# Fitting a minibinder to the small subunit of carbon-monoxide dehydrogenase

The binder covers a surface where exposed hydrophobic side chains lie among charged ones. It belongs to the small subunit of carbon-monoxide dehydrogenase from Thermoprotei, and the 63-residue minibinder meets it with two helices. All structures and outcomes here are computer predictions, not measurements.

Target: MRTSFKLNGSQVHVEVEDNETLLETLRERLETPSPKGACTQGVCGLCTVLINGQPIKSCLVLTGELEGDEVITLEGLERDELMKVIKESFVSNNGFQCGFCTSAFLLRSYSLLRNVRPKNRDEIRAGLAGVLCRCTGYKSIVDSVEEAASKVKGDNE

Starting binder: NRELRRRRRILEIFLRKNLEMEARLEREYEEGKISEEQYEDEEEQMRFLINKIRRKIRRVEAQ

This is the structural model for those sequences.
Amino acid sequence: MRTSFKLNGSQVHVEVEDNETLLETLRERLETPSPKGACTQGVCGLCTVLINGQPIKSCLVLTGELEGDEVITLEGLERDELMKVIKESFVSNNGFQCGFCTSAFLLRSYSLLRNVRPKNRDEIRAGLAGVLCRCTGYKSIVDSVEEAASKVKGDNE
Amino acid sequence: NRELRRRRRILEIFLRKNLEMEARLEREYEEGKISEEQYEDEEEQMRFLINKIRRKIRRVEAQ
Repeated sequence: MRTSFKLNGSQVHVEVEDNETLLETLRERLETPSPKGACTQGVCGLCTVLINGQPIKSCLVLTGELEGDEVITLEGLERDELMKVIKESFVSNNGFQCGFCTSAFLLRSYSLLRNVRPKNRDEIRAGLAGVLCRCTGYKSIVDSVEEAASKVKGDNE
Repeated sequence: NRELRRRRRILEIFLRKNLEMEARLEREYEEGKISEEQYEDEEEQMRFLINKIRRKIRRVEAQ
């Protein structure tokens, strides 16, 4: 079936199988490899993308049903100012370990800090929920997001 | 209409997949494995997908 949706700011037109997941389409048809697939059952969260600004597990999404939606992946935020701050904070706090979980955590952090001003570490942990990673300690990631949040609030306060 | 029935069947499979994940999330919360804040955040994301699939099933049924 043919469908179209906005990917990283550009309209894309694809012909997909009617049971094809967004994860499959991004990786196999659209050269967008940052979302990863380990479980493909919605458990691990490594396939996380943003759909209309919300972190969504792309393995649970049918590509053919995306008409009118906007999909953002890590590739689409390469020049984004907030994402730059988040990545720098991850470097400073050893938030990057194996890289396999990186896209999912960066996108959830981006969504959290763009939409909410976390008041404490519990709110940060809640925003990062849904990603299971064995390679990186959650403390390092929470520290990274906390630093990034302080930099964003410092600019606005 | 055979194409509409196929599309509905695929949507129902994905609805079931998403509902199974929501049920797993609820069990983890009830067992104390995740916090209330973690549960509420993930539940909001699951409801978004579930509601989207349900609306599309209703549209297919109306045709």

Each candidate mutates the parent sequence, the best binder so far, and is compared with it.

## The hydrophobic patch and its borders

Binder Leu11 rests on the target's Glu65, while binder Glu42 forms a salt bridge with target Arg108 and touches Ala129 and Gly130. Is Leu11Ile + Glu42Asp predicted to bind less well than the parent sequence? Yes, far less well. No reliable bound structure emerges, so neither the altered branching nor the shorter acid can be singled out.

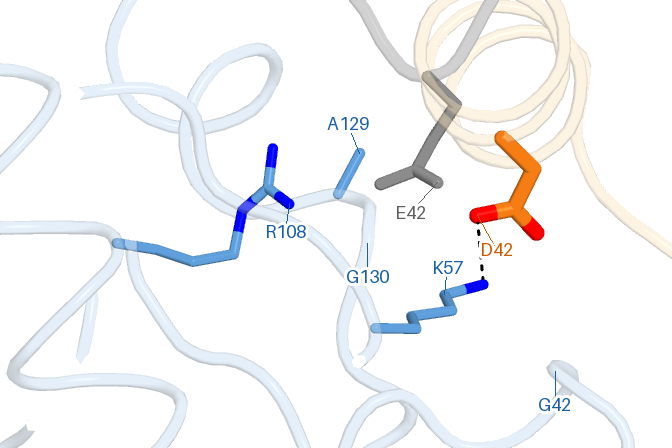
Binder Glu42Asp near target Arg108, Ala129 and Gly130, with the old side chain gray, the new one orange and target residues blue. Here and below, any dashes link polar atoms that lie close in one sampled model; only those that persist from model to model count as bonds in the text.

On the first helix, Ile10 touches target Asp18, Asn19 and Leu62, and Phe14 lies against target Thr21, Leu60 and Leu62. Does Ile10Val + Phe14Trp undermine the modelled interface? Yes, it does. Trp14 hydrogen-bonds to the target's Leu60 backbone, but Val10 reaches only Asp18. Thinner packing there may outweigh the new bond.

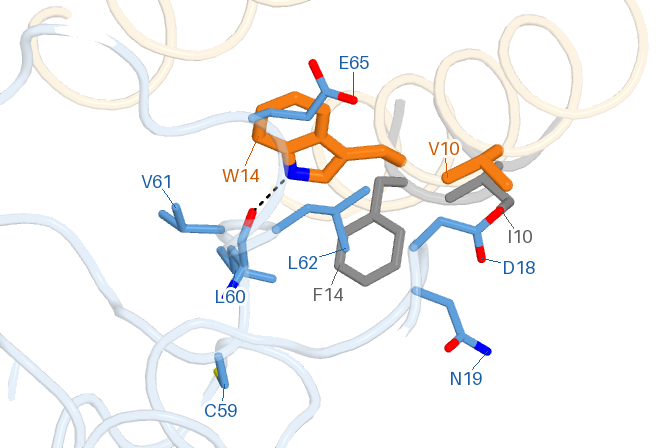
Binder Ile10Val + Phe14Trp beside target Asp18, Asn19, Leu60 and Leu62.

Gln45, on the second helix, contacts target Pro55 and Ile56 and hydrogen-bonds to Arg108. Would Gln45Asn help or hurt predicted binding? It helps, and is carried forward. Asn45 hydrogen-bonds to the target's Pro55 backbone, and binder Phe48 gains contact with target Gln54. Anchoring to this strand's backbone may be worth more than the bond to a flexible arginine.

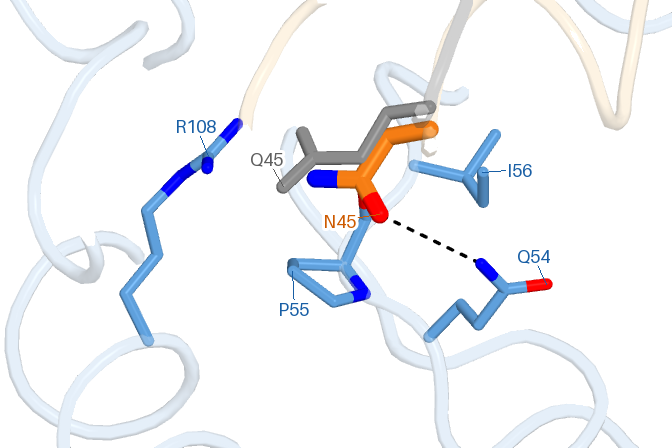
Binder Gln45Asn with target Pro55, Ile56 and Arg108.

Binder Glu44 grazes target Gln54, and binder Leu49 sits on target Ile56, Leu60 and Val61. Is Glu44Ile + Leu49Arg expected to enhance affinity, reduce it or be neutral? It reduces it sharply, leaving no dependable pose. A charge forced onto three hydrophobic side chains is a plausible cause.

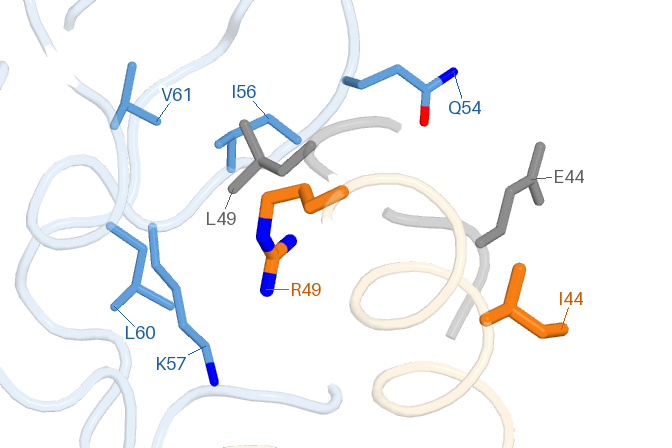
Binder Glu44Ile + Leu49Arg near target Gln54, Ile56, Leu60 and Val61.

Binder Phe14 and Leu49 both touch the target's Leu60. Is predicted binding preserved in Phe14Tyr + Leu49Arg? No, it falls steeply, again without a trustworthy pose. Arg49 is common to both candidates and is the likelier culprit, though it is never tested alone.

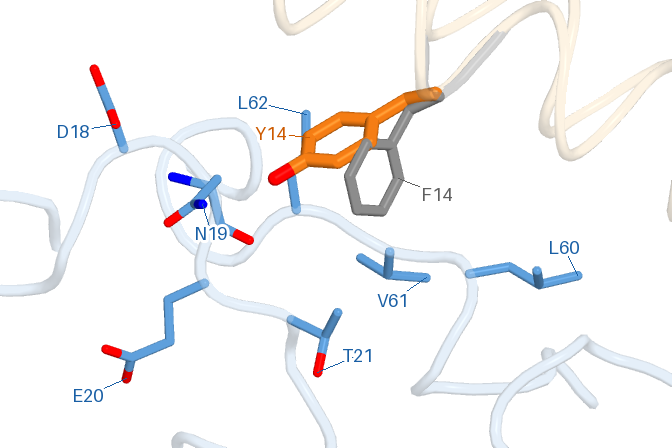
Binder Phe14Tyr, laid onto the earlier design's pose, near target Thr21, Leu60 and Leu62.

## Around the target's Glu65 and Ile56

Binder Arg7 forms a salt bridge with target Glu65, while binder Ile53 has no consistent contact. Is Arg7Trp + Ile53Thr predicted to bind less well? No, it binds better in the model and becomes the parent sequence. Trp7 spreads over target Met1, Asp18, Leu62, Gly64 and Glu65, and Thr53 hydrogen-bonds to Glu65. The pair probably covers more surface while still giving that acid a polar partner.

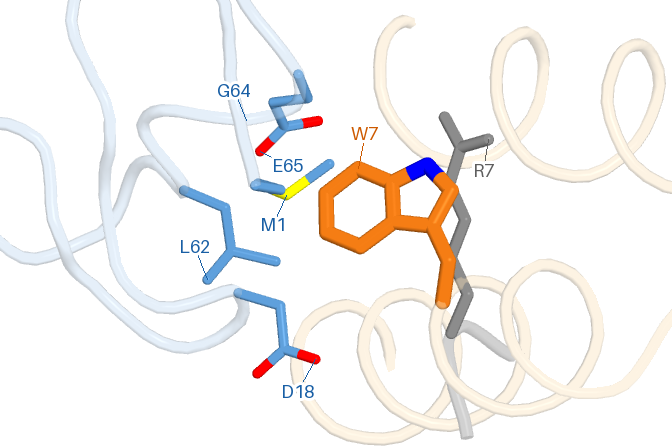
Binder Arg7Trp with target Met1, Asp18, Leu62, Gly64 and Glu65.

Binder Glu44 only brushes target Gln54, whereas Phe48 lies on target Ile51, Gln54 and Ile56. Does Glu44Arg + Phe48Trp undermine the predicted fit? No, it builds on it, and both mutations stay. Trp48 keeps the two target isoleucines, and Arg44 has no stable partner. The larger ring may cover this hydrophobic strand surface better, although the change of charge could also matter.

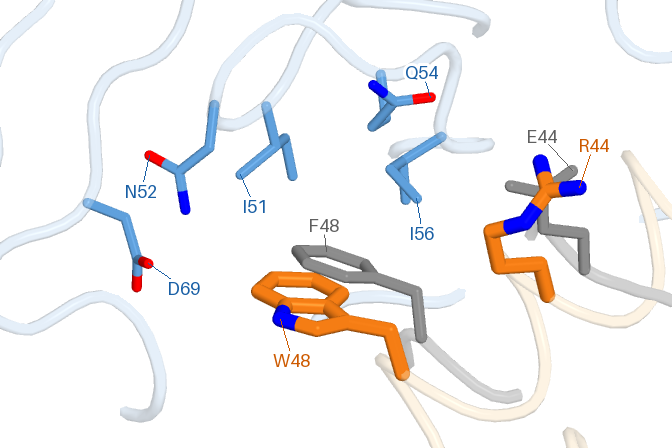
Binder Glu44Arg + Phe48Trp near target Ile51, Gln54 and Ile56.

Binder Asn18 hydrogen-bonds to the target's Leu60 backbone, and binder Lys52 engages target Glu65 and Asp69. Would Asn18Leu + Lys52Arg help or hurt the modelled interaction? It hurts badly. Leu18 trades its hydrogen bond for packing on Leu60. Arg52 keeps the polar links but no longer lies against Glu65, and the first helix loses several contacts. The bulkier arginine may disturb how the binder sits.

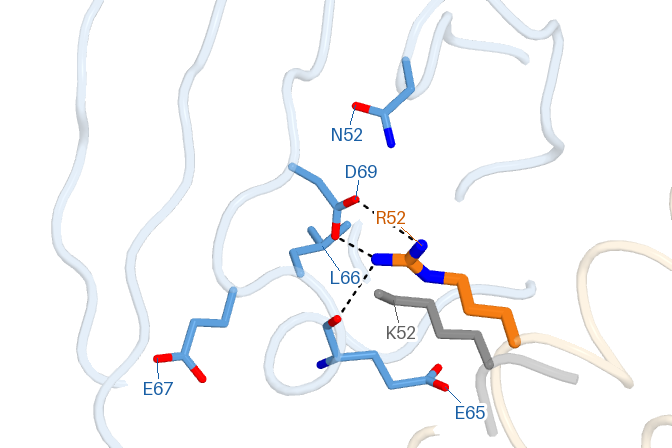
Binder Lys52Arg beside target Glu65 and Asp69.

## The edges of the site

Binder Leu11 touches target Glu65, and binder Gln38 touches target Ala129. Should Leu11Phe + Gln38Tyr be classed as enhancing, reducing or neutral for predicted affinity? Strongly reducing. Tyr38 adds contact with target Gly130, while Phe11 moves onto target Leu62, which binder Trp7 loses along with Gly64. The two first-helix rings may compete for space.

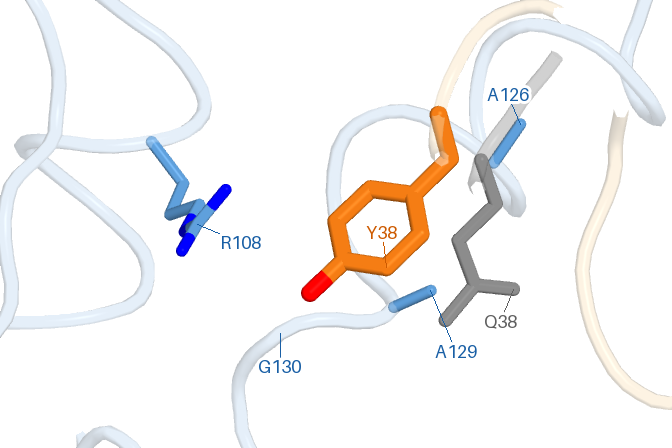
Binder Gln38Tyr near target Ala129 and Gly130.

Binder Arg6 both leans on and forms a salt bridge with target Asp18, while binder Lys17 skims the target's Gln41 and Leu60. Does modelled binding survive Arg6Lys + Lys17Thr? No, it is greatly reduced. Lys6 keeps only the salt bridge, Thr17 has no lasting contact, and other first-helix contacts disappear. The longer side chains may help seat this helix.

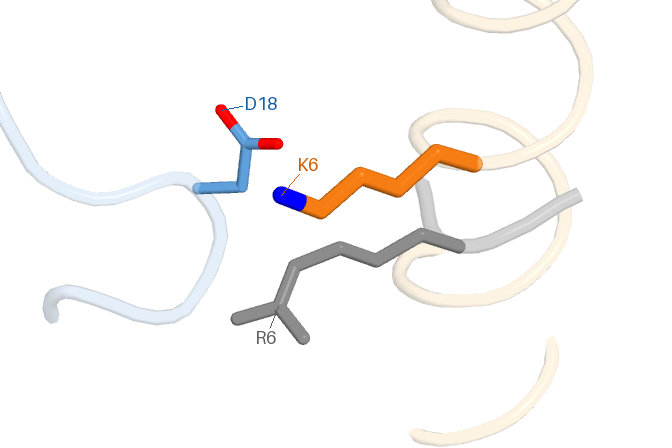
Binder Arg6Lys beside target Asp18.

Binder Met21 and Arg24 rest on the target's loop residues Gly42 and Val43, respectively. Is Met21Thr + Arg24Phe expected to bind less well? Yes, less well. Thr21 hydrogen-bonds to the target's Gln41 backbone, and Phe24 stays on Val43. The new bond may not repay the loss of methionine's flexible hydrophobic reach.

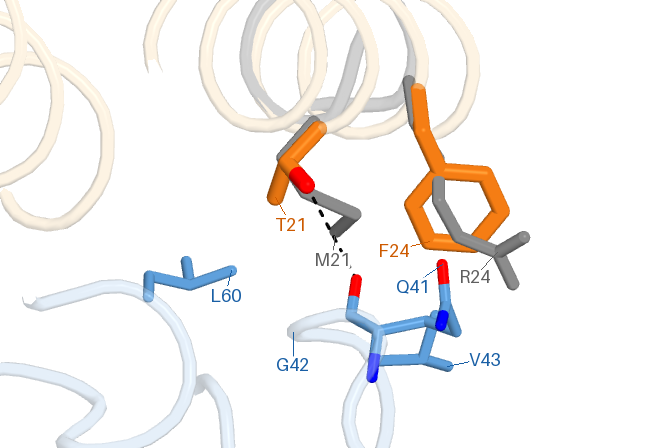
Binder Met21Thr + Arg24Phe with target Gln41, Gly42 and Val43.

Binder Glu37 touches target Ala126, and binder Glu42 pairs with target Arg108. Does Glu37Val + Glu42Trp undermine predicted binding? No, it keeps pace, and the parent sequence stands. The binder shifts, placing Val37 on target Ala129 and Trp42 on target Gly42 and Leu60. New packing may offset the lost salt bridge, which appears dispensable here.

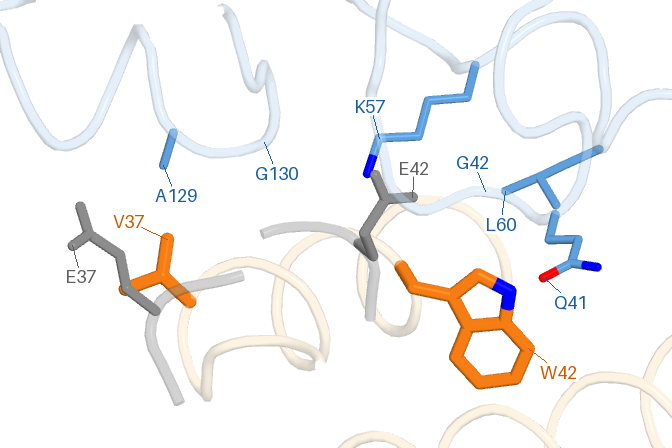
Binder Glu37Val + Glu42Trp near target Gly42, Leu60 and Ala129, with the old binder laid onto the new pose.

Binder Ile10 contacts target Asp18, Asn19 and Leu62, next to binder Leu11 on target Glu65. Would Ile10Met + Leu11Tyr help or hurt in the model? It hurts severely. Tyr11 reaches target Leu62 and hydrogen-bonds to the Gly64 backbone, but binder Met10 and Trp7 both lose Leu62. As with phenylalanine, a ring at position 11 seems to crowd its neighbors.

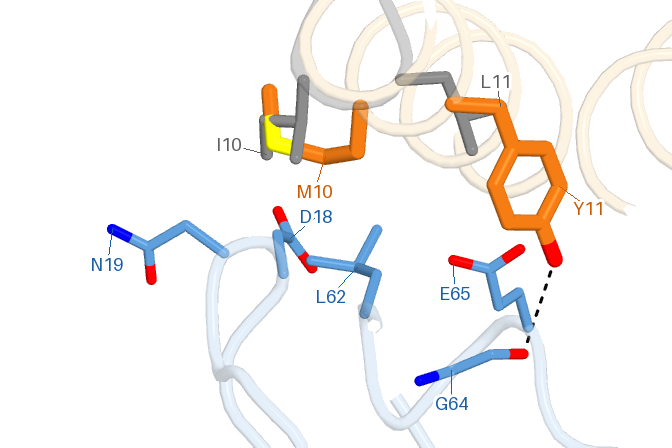
Binder Ile10Met + Leu11Tyr near target Asp18, Leu62, Gly64 and Glu65.

## The target's exposed backbone and nearby side chains

Binder Phe14 covers target Thr21, Leu60 and Leu62, and binder Asn45 hydrogen-bonds to the target's Pro55 backbone. Does Phe14Trp + Asn45Glu count as enhancing, reducing or neutral for computed affinity? Enhancing, and both are kept. Trp14 retains the packing and adds a hydrogen bond to the Leu60 backbone. Glu45 engages both the charge and backbone of target Lys57, while binder Arg44 takes over Pro55. Trp14 fared worse alongside Val10, so its value may depend on its neighbors, or Glu45 may supply the gain.

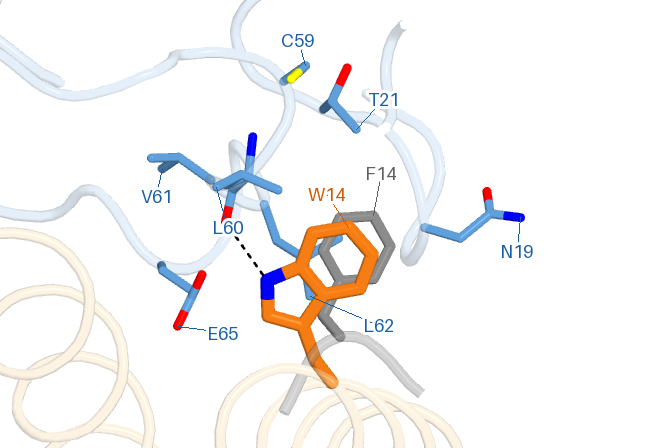
Binder Phe14Trp with target Thr21, Leu60 and Leu62.

Binder Arg59 forms a salt bridge with target Glu67. Is predicted binding preserved with Arg59Leu? Yes, essentially, and the parent sequence is unchanged. Leu59 finds no regular partner, which suggests that this outlying charge pair contributes little.

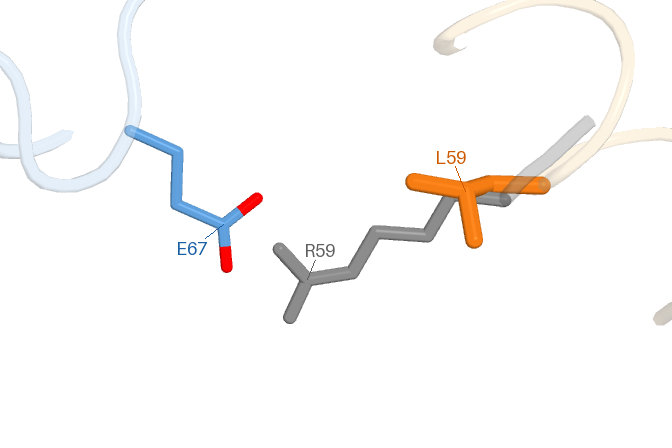
Binder Arg59Leu near target Glu67.

Binder Asn18 now only grazes target Leu60, and binder Gln38 rests on target Ala129. Is Asn18Leu + Gln38Arg predicted to bind less well? No, better, and it becomes the parent sequence. Leu18 remains in slight contact with Leu60, and Arg38 brushes target Val43, Ala129 and Leu132. These light contacts do not explain the gain. Unlike in the earlier Asn18Leu candidate, however, the asparagine has no backbone hydrogen bond to lose.

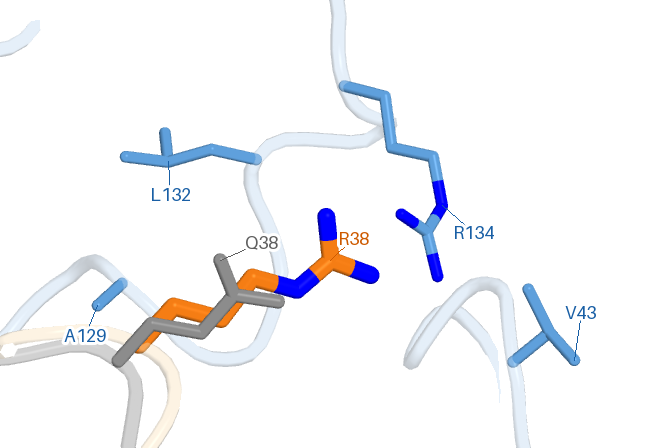
Binder Gln38Arg near target Val43, Ala129 and Leu132.

Binder Arg44 hydrogen-bonds to target Gln54 and the Pro55 backbone, despite lying near the like-charged Arg108, and binder Leu49 touches target Leu60. Does Arg44Asp + Leu49Met undermine the modelled interface? Yes, it does. Met49 reaches target Ile56, Leu60 and Val61, but Asp44 makes no steady contact. Losing arginine's hydrogen bonds probably costs more than the extra packing returns.

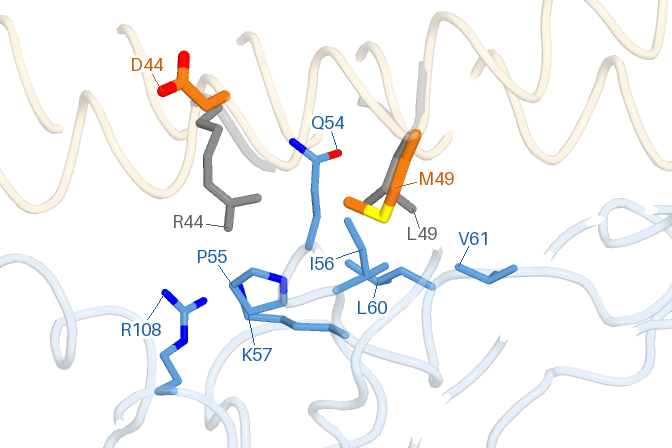
Binder Arg44Asp + Leu49Met near target Gln54, Pro55, Leu60 and Arg108.

## What this surface asks of a binder

The best design is the Asn18Leu + Gln38Arg candidate, with a confidently modelled interface and far better predicted binding than the start. Altogether it carries Arg7Trp + Phe14Trp + Asn18Leu + Gln38Arg + Glu44Arg + Gln45Glu + Phe48Trp + Ile53Thr.

Final binder: NRELRRWRRILEIWLRKLLEMEARLEREYEEGKISEERYEDEEREMRWLINKTRRKIRRVEAQ

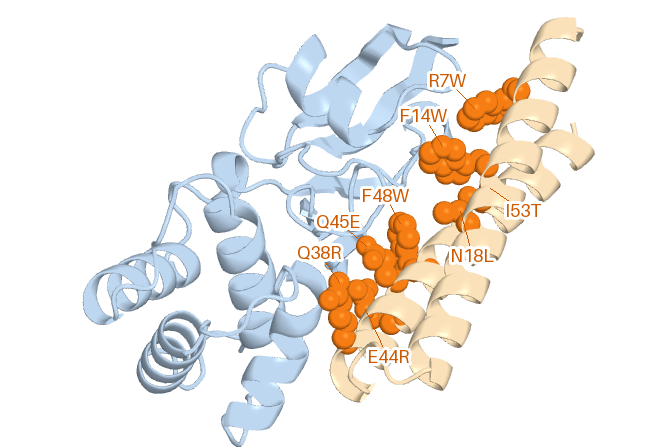
The final complex, with the target pale blue, the binder pale orange and side chains that differ from the start as orange spheres.

The predictions favor broad aromatic cover of the target's hydrophobic residues: binder Trp7 and Trp14 around Leu62 and Leu60, and Trp48 on Ile51 and Ile56. Binder Ile10, Leu11, Met21 and Leu49 supply aliphatic packing alongside them.

Around that core they favor polar side chains with specific partners. Binder Glu45 pairs with target Lys57, Arg44 with the target's Gln54 and Pro55, and Thr53 with target Glu65. Binder Arg6, Asp41 and Lys52 form salt bridges with target Asp18, Arg108 and Asp69, respectively.

They disfavor a charge at binder position 49, rings at 11 and shorter side chains at 6, 10, 17 or 21. Each of these warnings comes from paired mutations, so the blame on any one position remains an inference.